# Mutations in a minibinder against a Paracoccaceae DUF1311 protein

The target is a DUF1311 domain-containing protein from Paracoccaceae.

Target sequence: MRFSLAICLAVLPALPLQAASCGVDLAAVEARIAELEGRYSLILSDIGCDLPQLDAHQLMCTAAETPGDDLWRMGRLDDLAWVYAVENATGQEVDLINPPRDEAFIAARDACTDAACLCSVLTEHTNASLGGTSPYPQ

Starting binder sequence: NIILDAYIIIIEYYLDRNDLEEAAKFLRKYIKEFVYLKDNGLLSPEDKAYYKDKGHYLIRRYQRLKAASQ

The two are predicted to dock like this:
């Protein structure tokens, strides 16, 4: 009489990775953020996440809480990129506690009702601000 | 860091009294000192994170008070 002990290893299904909203090169985004945060690390977003009222703000704030979602970090890069672009264009130091805002961009961003709109508006504005040093395809 | 800690105390004092002009003055001094210390390698990684978070908190307080005064 042969005793065969068959050990059945339970194969856990791989948990699906959360898809990023925009599908950008997030490592390149983070690298560019790190470069700009040398000077601009204390710049703050105008988006508050305590009680976001607009669809656009809710989408951005949800992305901030979602591992692997690129949208919030793309917002951070755009905040830094704009201030960098203003300093380059004017040759003057910006007020980092009252930073210049691009009101036309903010209006376009805040009119978005889905992630695809935010992806488009953010990539276009960051590309305009950083030109050839933007991490996005142009 | 003794200098950044002194600025924090001064900034909080003026924010508590809604003296936004003086709070802004010392916030700008805080930012310049923080950047100087980072550029010269004079902050540990833990201190960089701490003073970044503290700076964000104080600037956000300032901005909220400024918005409320308009």
């Amino acid at each position: 009489m042969r005793f065969s002990l068959a050990i059945c290893l339970a194969v856990l299904p791989a948990l699906p990775l959360q898809a990023a909203s925009c599908g950008v090169d997030l490592a390149a985004v983070e690298a560019r953020i790190a470069e700009l945060e040398g000077r601009y690390s204390l710049i703050l977003s105008d988006i508050g996440c305590d009680l976001p009222q607009l669809d656009a703000h809710q989408l951005m704030c949800t992305a901030a809480e979602t591992p692997g979602d690129d949208l919030w970090r793309m917002g951070r890069l755009d905040d830094l990129a704009w201030v960098y672009a203003v300093e380059n264009a004017t040759g003057q130091e910006v007020d980092l506690i009252n930073p210049p805002r691009d009101e036309a961009f903010i209006a376009a961003r805040d009119a978005c009702t889905d992630a695809a709109c935010l992806c488009s508006v953010l990539t276009e504005h960051t590309n305009a601000s950083l030109g050839g040093t933007s991490p996005y395809p142009q | 860091n003794i200098i950044l800690d002194a600025y924090i105390i001064i900034i909080e004092y003026y924010l508590d009294r809604n003296d936004l002009e003086e709070a802004a003055k010392f916030l700008r001094k805080y930012i310049k000192e923080f950047v100087y210390l980072k550029d010269n390698g004079l902050l540990s990684p833990e201190d960089k994170a701490y003073y970044k978070d503290k700076g964000h908190y104080l600037i956000r307080r300032y901005q909220r008070l400024k918005a409320a005064s308009q």

Nothing here has been measured in an assay: all structures and effects on binding are a model's predictions.

## F34Y+Q63R

With F34Y in binder helix 2 and Q63R in helix 3, computed binding goes down. Tyr34 rests against target Leu42, as phenylalanine does. Arg63 trades the glutamine's hydrogen bond to the target backbone at Ile97 for one at Leu44, and binder Lys38 loses its bond to target Ser41. Either mutation could be responsible, and neither is kept.

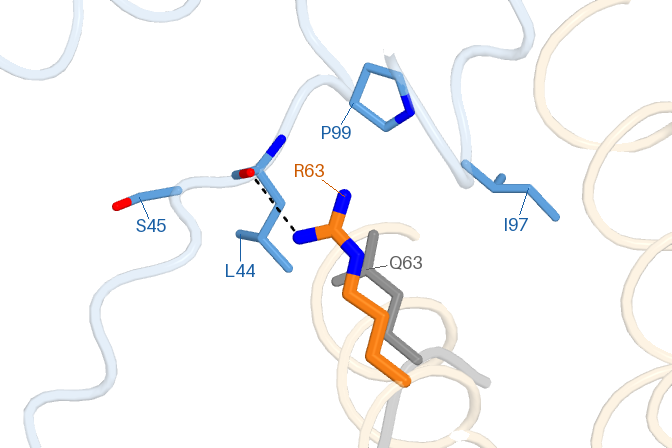
Q63R beside target Leu44, Ile97 and Pro99, with the old side chain gray, the new one orange and target residues blue. Throughout, dashed lines are the polar contacts of just the one model drawn; some don't hold up in repeat predictions, and the text doesn't count them.

## H56R

H56R, in helix 3, leaves computed binding about level. Like histidine, arginine touches target Leu42 and Leu44 and hydrogen-bonds to the Ser41 backbone. It adds a backbone bond to target Ile43 but lies near the positive target Arg76, while binder Tyr30 leaves Leu42. Gains and losses may cancel, and the starting design stays.

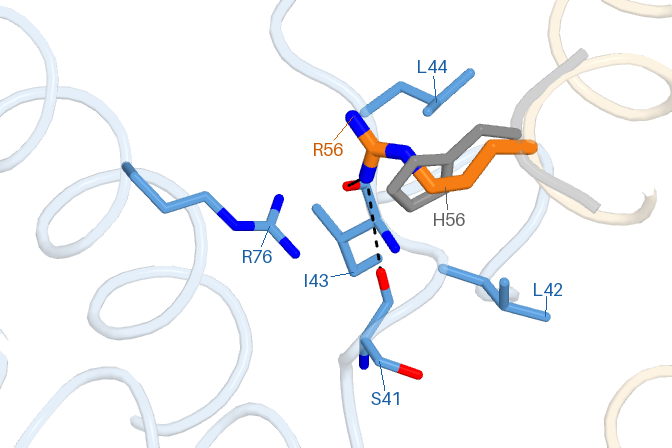
H56R with target Ser41 to Leu44 and Arg76.

## A24K

Computed binding falls with A24K in helix 2. Alanine only grazes target Ile97, whereas lysine lies against it and forms a salt bridge with target Asp95. However, binder Arg28 loses its own bridge to Asp95, and binder Tyr62 its hydrogen bond to target Asn98. The lysine appears to displace existing interactions and is dropped.

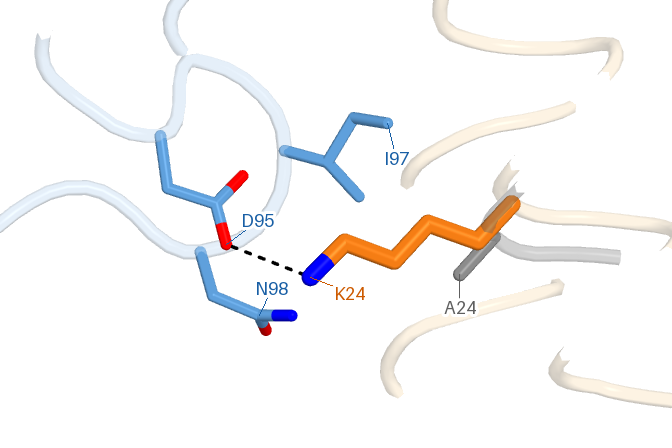
A24K near target Asp95, Ile97 and Asn98.

## R28Y

R28Y, in helix 2, sends computed binding sharply down. Tyrosine contacts target Asp95 and Ile97, but a neutral hydrogen bond replaces the salt bridge to Asp95. Binder Tyr30 and Tyr62 also lose their respective interactions with target Leu42 and Asn98. The missing charge pair plausibly contributes to the drop.

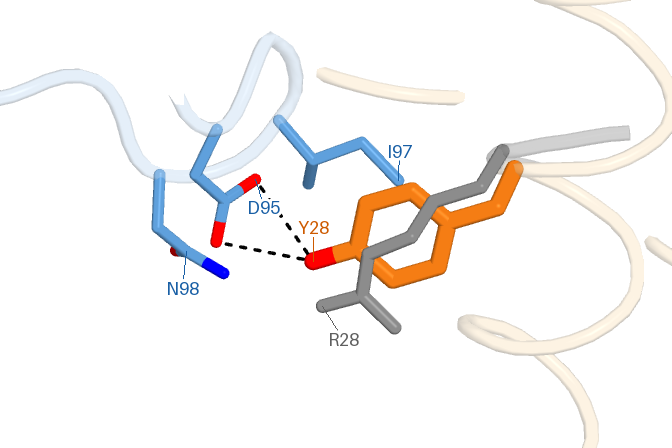
R28Y alongside target Asp95, Ile97 and Asn98.

## R28P

Computed binding drops steeply with R28P. The binder cannot be placed reliably, so no new contacts can be read. Proline cannot reproduce the salt bridge to target Asp95 and, lacking a backbone amide hydrogen, may distort helix 2.

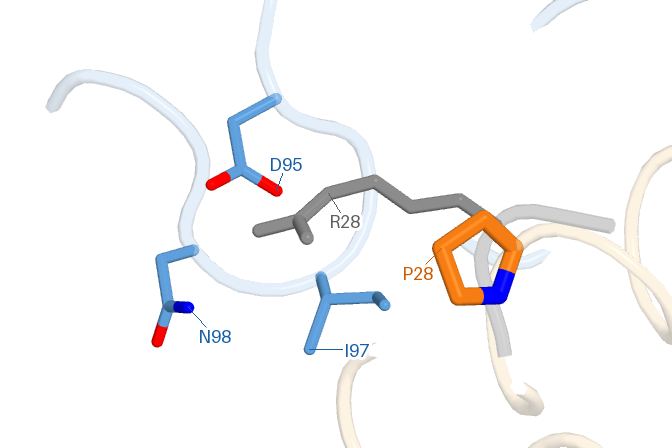
R28P with target Asp95, Ile97 and Asn98.

## R28Y+V35F

When R28Y is paired with V35F, also in helix 2, computed binding goes up. Tyr28 again exchanges the salt bridge to target Asp95 for a hydrogen bond. Val35 hardly reaches target Gly38 and Arg39, but the larger Phe35 settles against target Arg39, Leu42 and Leu96. Binder Arg60 gains a backbone bond to target Ser45, while binder Lys38 loses its bonds to target Glu37 and Ser41.

Since R28Y alone is harmful, the gain points to Phe35, probably through burial of nonpolar surface. This variant becomes the best design so far, and both mutations carry forward.

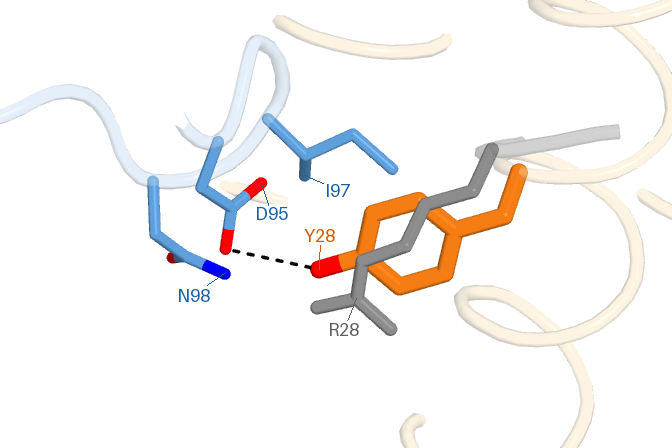
R28Y in the paired variant, with target Asp95, Ile97 and Asn98.

## D39A+Q63V

D39A in helix 2 and Q63V in helix 3 together lower computed binding greatly. Beforehand, binder Asp39 only brushes target Gly38, and binder Gln63 bonds to the backbone of target Ile97. A valine side chain cannot make that bond, but without a dependable model of the complex the cause stays open.

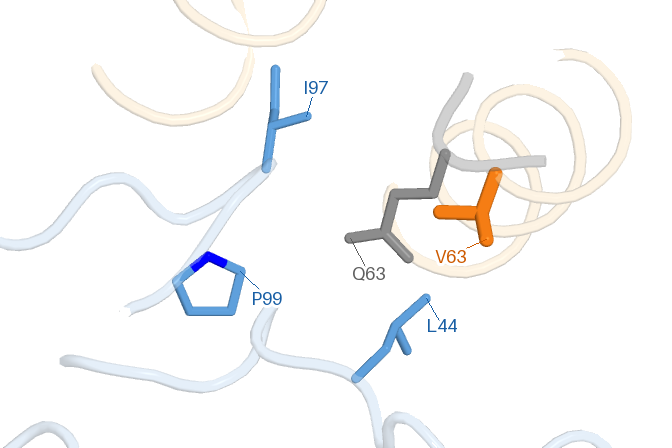
Q63V near target Leu44, Ile97 and Pro99.

## Q63R

On its own, Q63R takes computed binding far below that of the best design so far. The bond to the target Ile97 backbone survives, but the new positive charge sits near target Arg101, and binder Arg60 loses its bond to target Ser45. Repulsion is a plausible contributor, and glutamine stays.

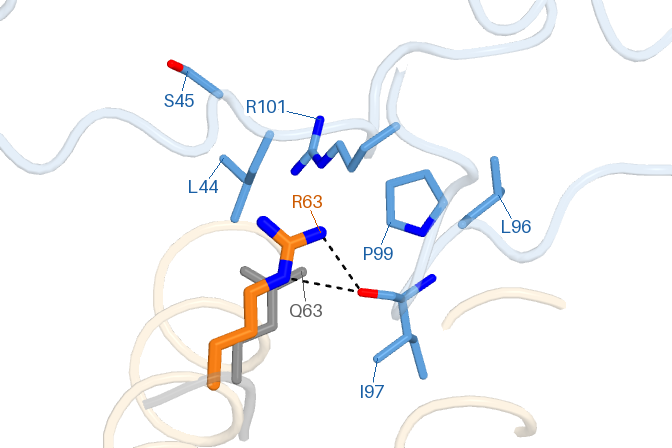
Q63R among target Leu44, Ser45, Ile97 and Arg101.

## F34V+K52D

A large fall in computed binding follows F34V in helix 2 plus K52D in helix 3. Before mutation, binder Phe34 touches target Leu42 and binder Lys52 forms a salt bridge with target Glu37. The variant's position on the target is uncertain. Valine offers less nonpolar surface and aspartate could repel Glu37, but their effects cannot be separated.

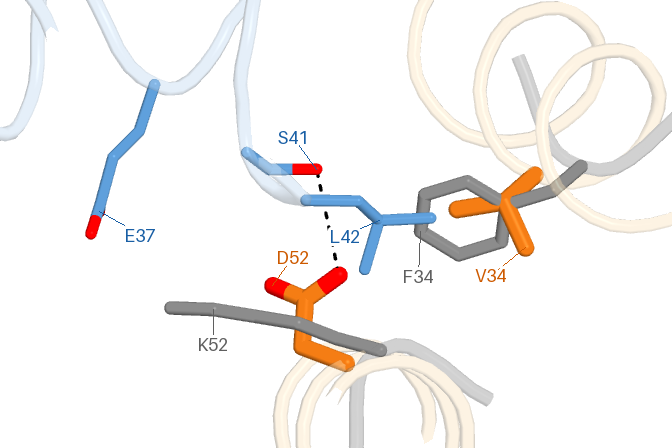
F34V+K52D with target Glu37, Ser41 and Leu42.

## H56Y+R60I

Computed binding goes down markedly with H56Y+R60I, both in helix 3. The replaced side chains touch target Leu44 and bond to the target backbone, His56 at Ser41 and Arg60 at Ser45. Losing those bonds may matter, although no trustworthy bound structure emerges to confirm it.

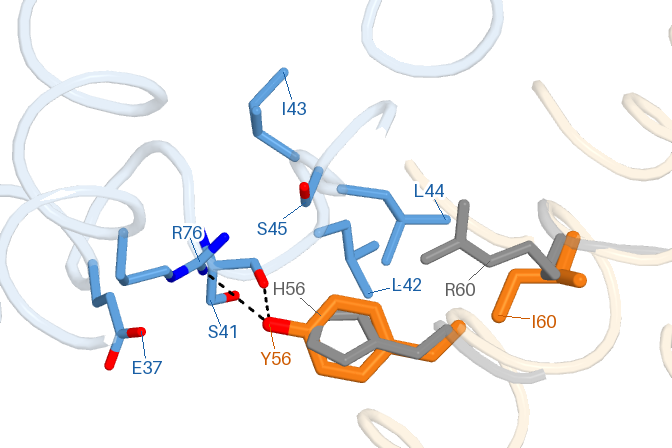
H56Y+R60I beside target Glu37, Ser41 to Ser45 and Arg76.

## K38Y

K38Y, in helix 2, reduces computed binding. Lysine donates a hydrogen bond to the backbone of target Gly38, whereas tyrosine finds no lasting partner. A flexible, amine-tipped chain probably reaches that carbonyl more easily than a rigid ring.

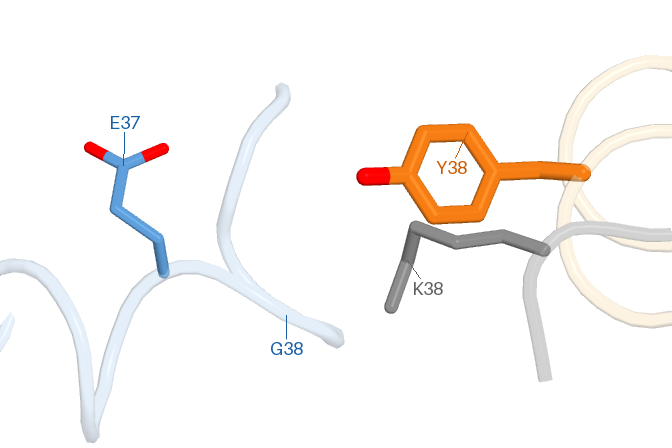
K38Y next to target Glu37 and Gly38.

## H56R on the R28Y+V35F background

Added to the best design so far, H56R raises computed binding. Arginine keeps the histidine's contacts with target Ser41, Leu42 and Leu44 and again adds a backbone bond to target Ile43. Binder Ile59 gains contact with Leu42, while binder Lys52 loses both its bridge to target Glu37 and its proximity to target Arg76.

The same mutation is neutral in the starting design, so the extra bond alone does not explain the gain; the surrounding packing may matter. Arg56 carries forward.

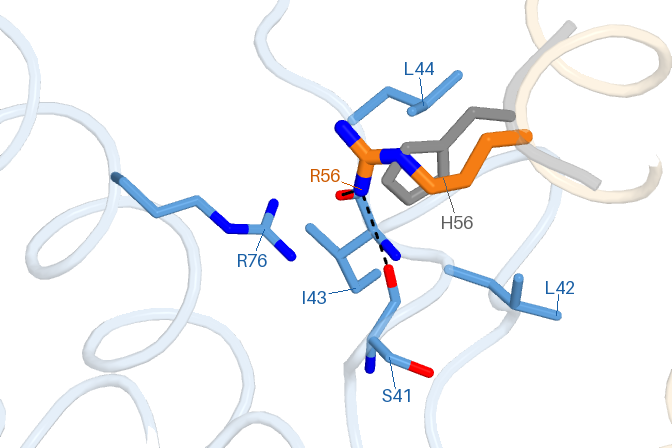
H56R against target Ser41 to Leu44 and Arg76.

## Q63R on the Arg56 background

With Arg56 in place, Q63R brings computed binding down. Arg63 again approaches target Arg101, and this time the bond to the target Ile97 backbone disappears, as does the bond from binder Arg60 to target Ser45. Neutral glutamine seems better suited here and is retained.

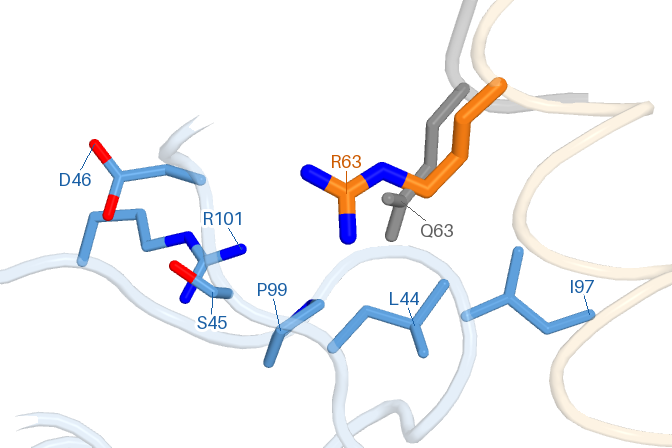
Q63R with target Ser45, Asp46, Ile97 and Arg101.

## R56N

R56N cuts computed binding substantially. The short asparagine touches only target Leu44, giving up contact with Leu42 and the backbone bonds to Ser41 and Ile43. Removing a positive charge near target Arg76 does not compensate, which suggests that reach along this target loop matters more.

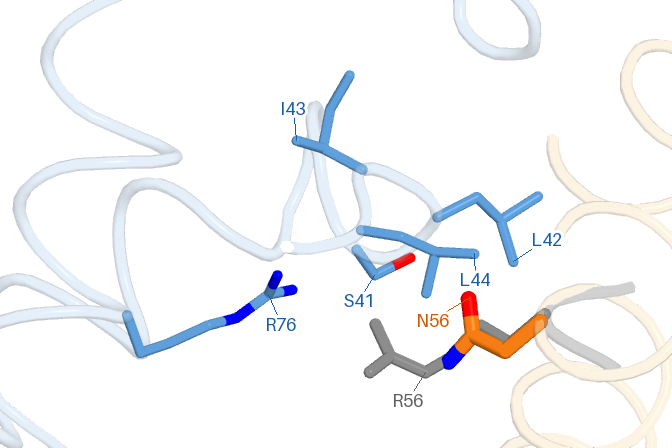
R56N facing target Ser41 to Leu44 and Arg76.

## K66R

Computed binding is essentially unchanged by K66R, near the end of helix 3. Both side chains hydrogen-bond to target Asn98, so the larger donor apparently adds little. Lysine stays.

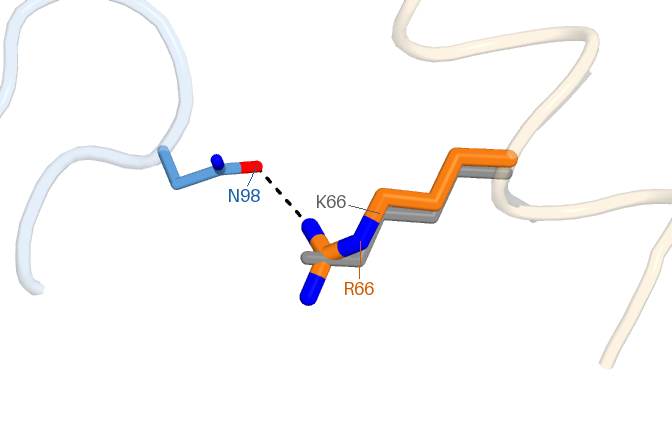
K66R beside target Asn98.

## K52R+K54A

Computed binding rises with K52R+K54A in helix 3. Arg52 leans on target Ser41 as lysine does, and position 54 has no persistent target contact before or after. The visible change is at binder Arg56, which swaps its backbone bond to target Ile43 for a salt bridge with target Glu37.

That bridge may account for the gain, and alanine may also stabilize the helix, but neither mutation is tested alone. Both join the best design so far.

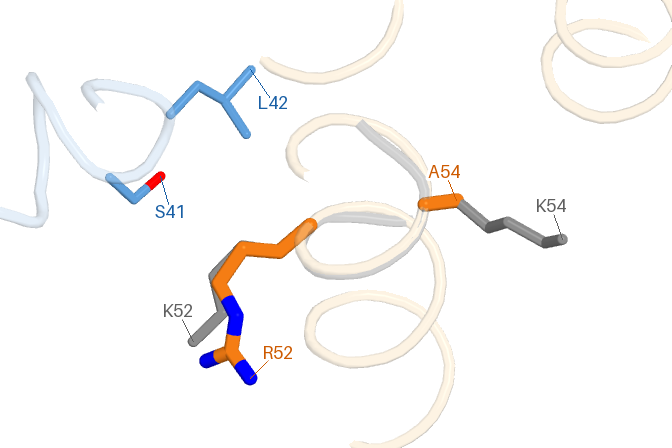
K52R+K54A with target Ser41 and Leu42.

## K38L+R56F

Combining K38L in helix 2 with R56F in helix 3 drives computed binding far down. Leu38 loses the bond to target Gly38 and finds no steady replacement. Phe56 covers target Ser41, Leu42 and Leu44, but forms neither the Glu37 salt bridge nor the Ser41 backbone bond. Nonpolar contact seems a poor substitute for these polar interactions.

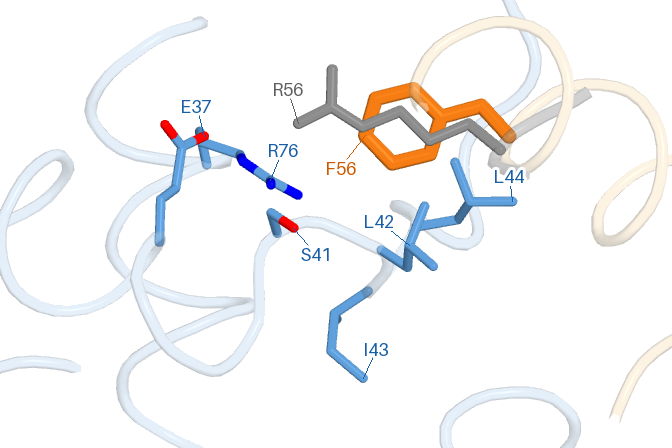
R56F among target Glu37, Ser41 to Leu44 and Arg76.

## R56W+R60W

Under R56W+R60W, both in helix 3, computed binding declines. Trp56 preserves the backbone bond to target Ser41 and the contacts with target Leu42 and Leu44, but not the bridge to Glu37. Trp60, like the arginine before it, only skims Leu44. Binder Arg52 and Ile59 lose touch with Ser41 and Leu42 respectively, perhaps because the bulky rings disturb the fit.

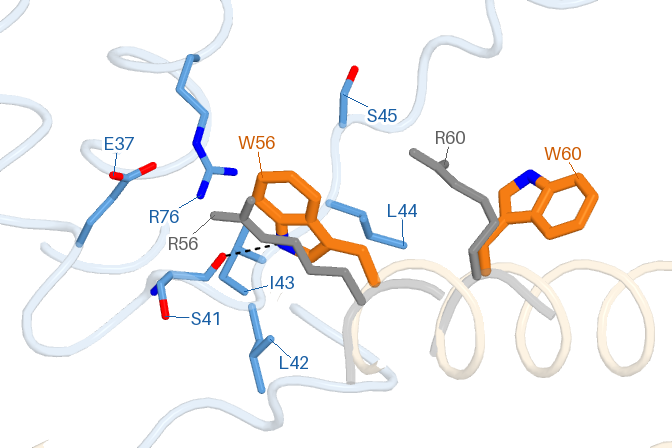
R56W+R60W near target Glu37, Ser41 to Ser45 and Arg76.

## Q63R+K66Q

Computed binding holds roughly steady with Q63R+K66Q in helix 3. Arg63 keeps the backbone bond to target Ile97 and also rests against that residue, with no close approach to target Arg101. Gln66 loses the hydrogen bond to target Asn98. These changes may offset each other, and neither is adopted.

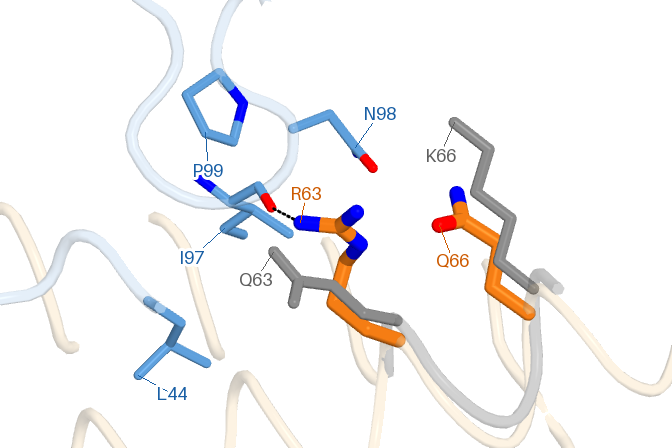
Q63R+K66Q with target Leu44, Ile97, Asn98 and Pro99.

## R28Y+V35F+K52R+K54A+H56R

The best design overall carries these five mutations. Its computed binding is far above that of the starting design, and its interface is predicted with confidence.

Final binder sequence: NIILDAYIIIIEYYLDRNDLEEAAKFLYKYIKEFFYLKDNGLLSPEDKAYYRDAGRYLIRRYQRLKAASQ

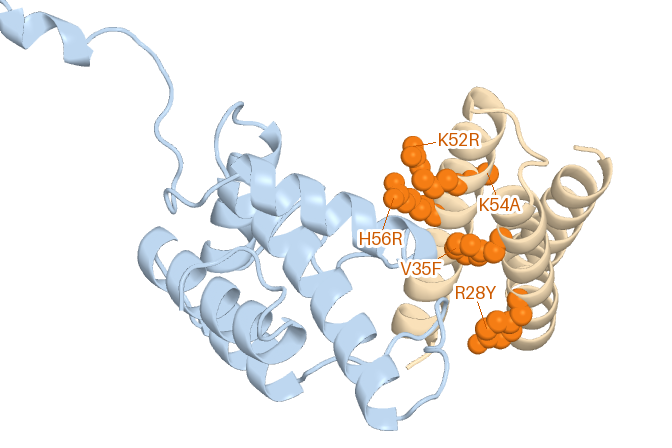
The final complex, with the target pale blue, the binder pale orange and side chains that differ from the start as orange spheres.

The predictions favor a binder whose helices 2 and 3 cover the target's nonpolar loop residues Leu42, Leu44, Leu96 and Ile97. Binder Leu27, Ile31, Phe35, Ile59 and Tyr62 supply this surface, with the clearest evidence for an aromatic ring at position 35. Binder Tyr28 contacts target Asp95 and Ile97, but is never shown to improve on arginine.

Around this core, the predictions favor long polar side chains. Arginine at binder position 56 lies along target Leu42 and Leu44 while reaching the Ser41 backbone and Glu37, though its benefit depends on the surrounding sequence. Binder Lys38 and Gln63 bond to the target backbone at Gly38 and Ile97. Lysine or arginine at position 66 serves target Asn98, and binder Arg64, never varied, pairs with target Asp50.

The predictions disfavor proline at binder position 28, a lysine at 24 competing for target Asp95, and short or aromatic replacements for Arg56. They also argue against replacing Lys38 with a side chain that cannot hold its backbone bond, and against a positive charge at position 63 when it lands near target Arg101.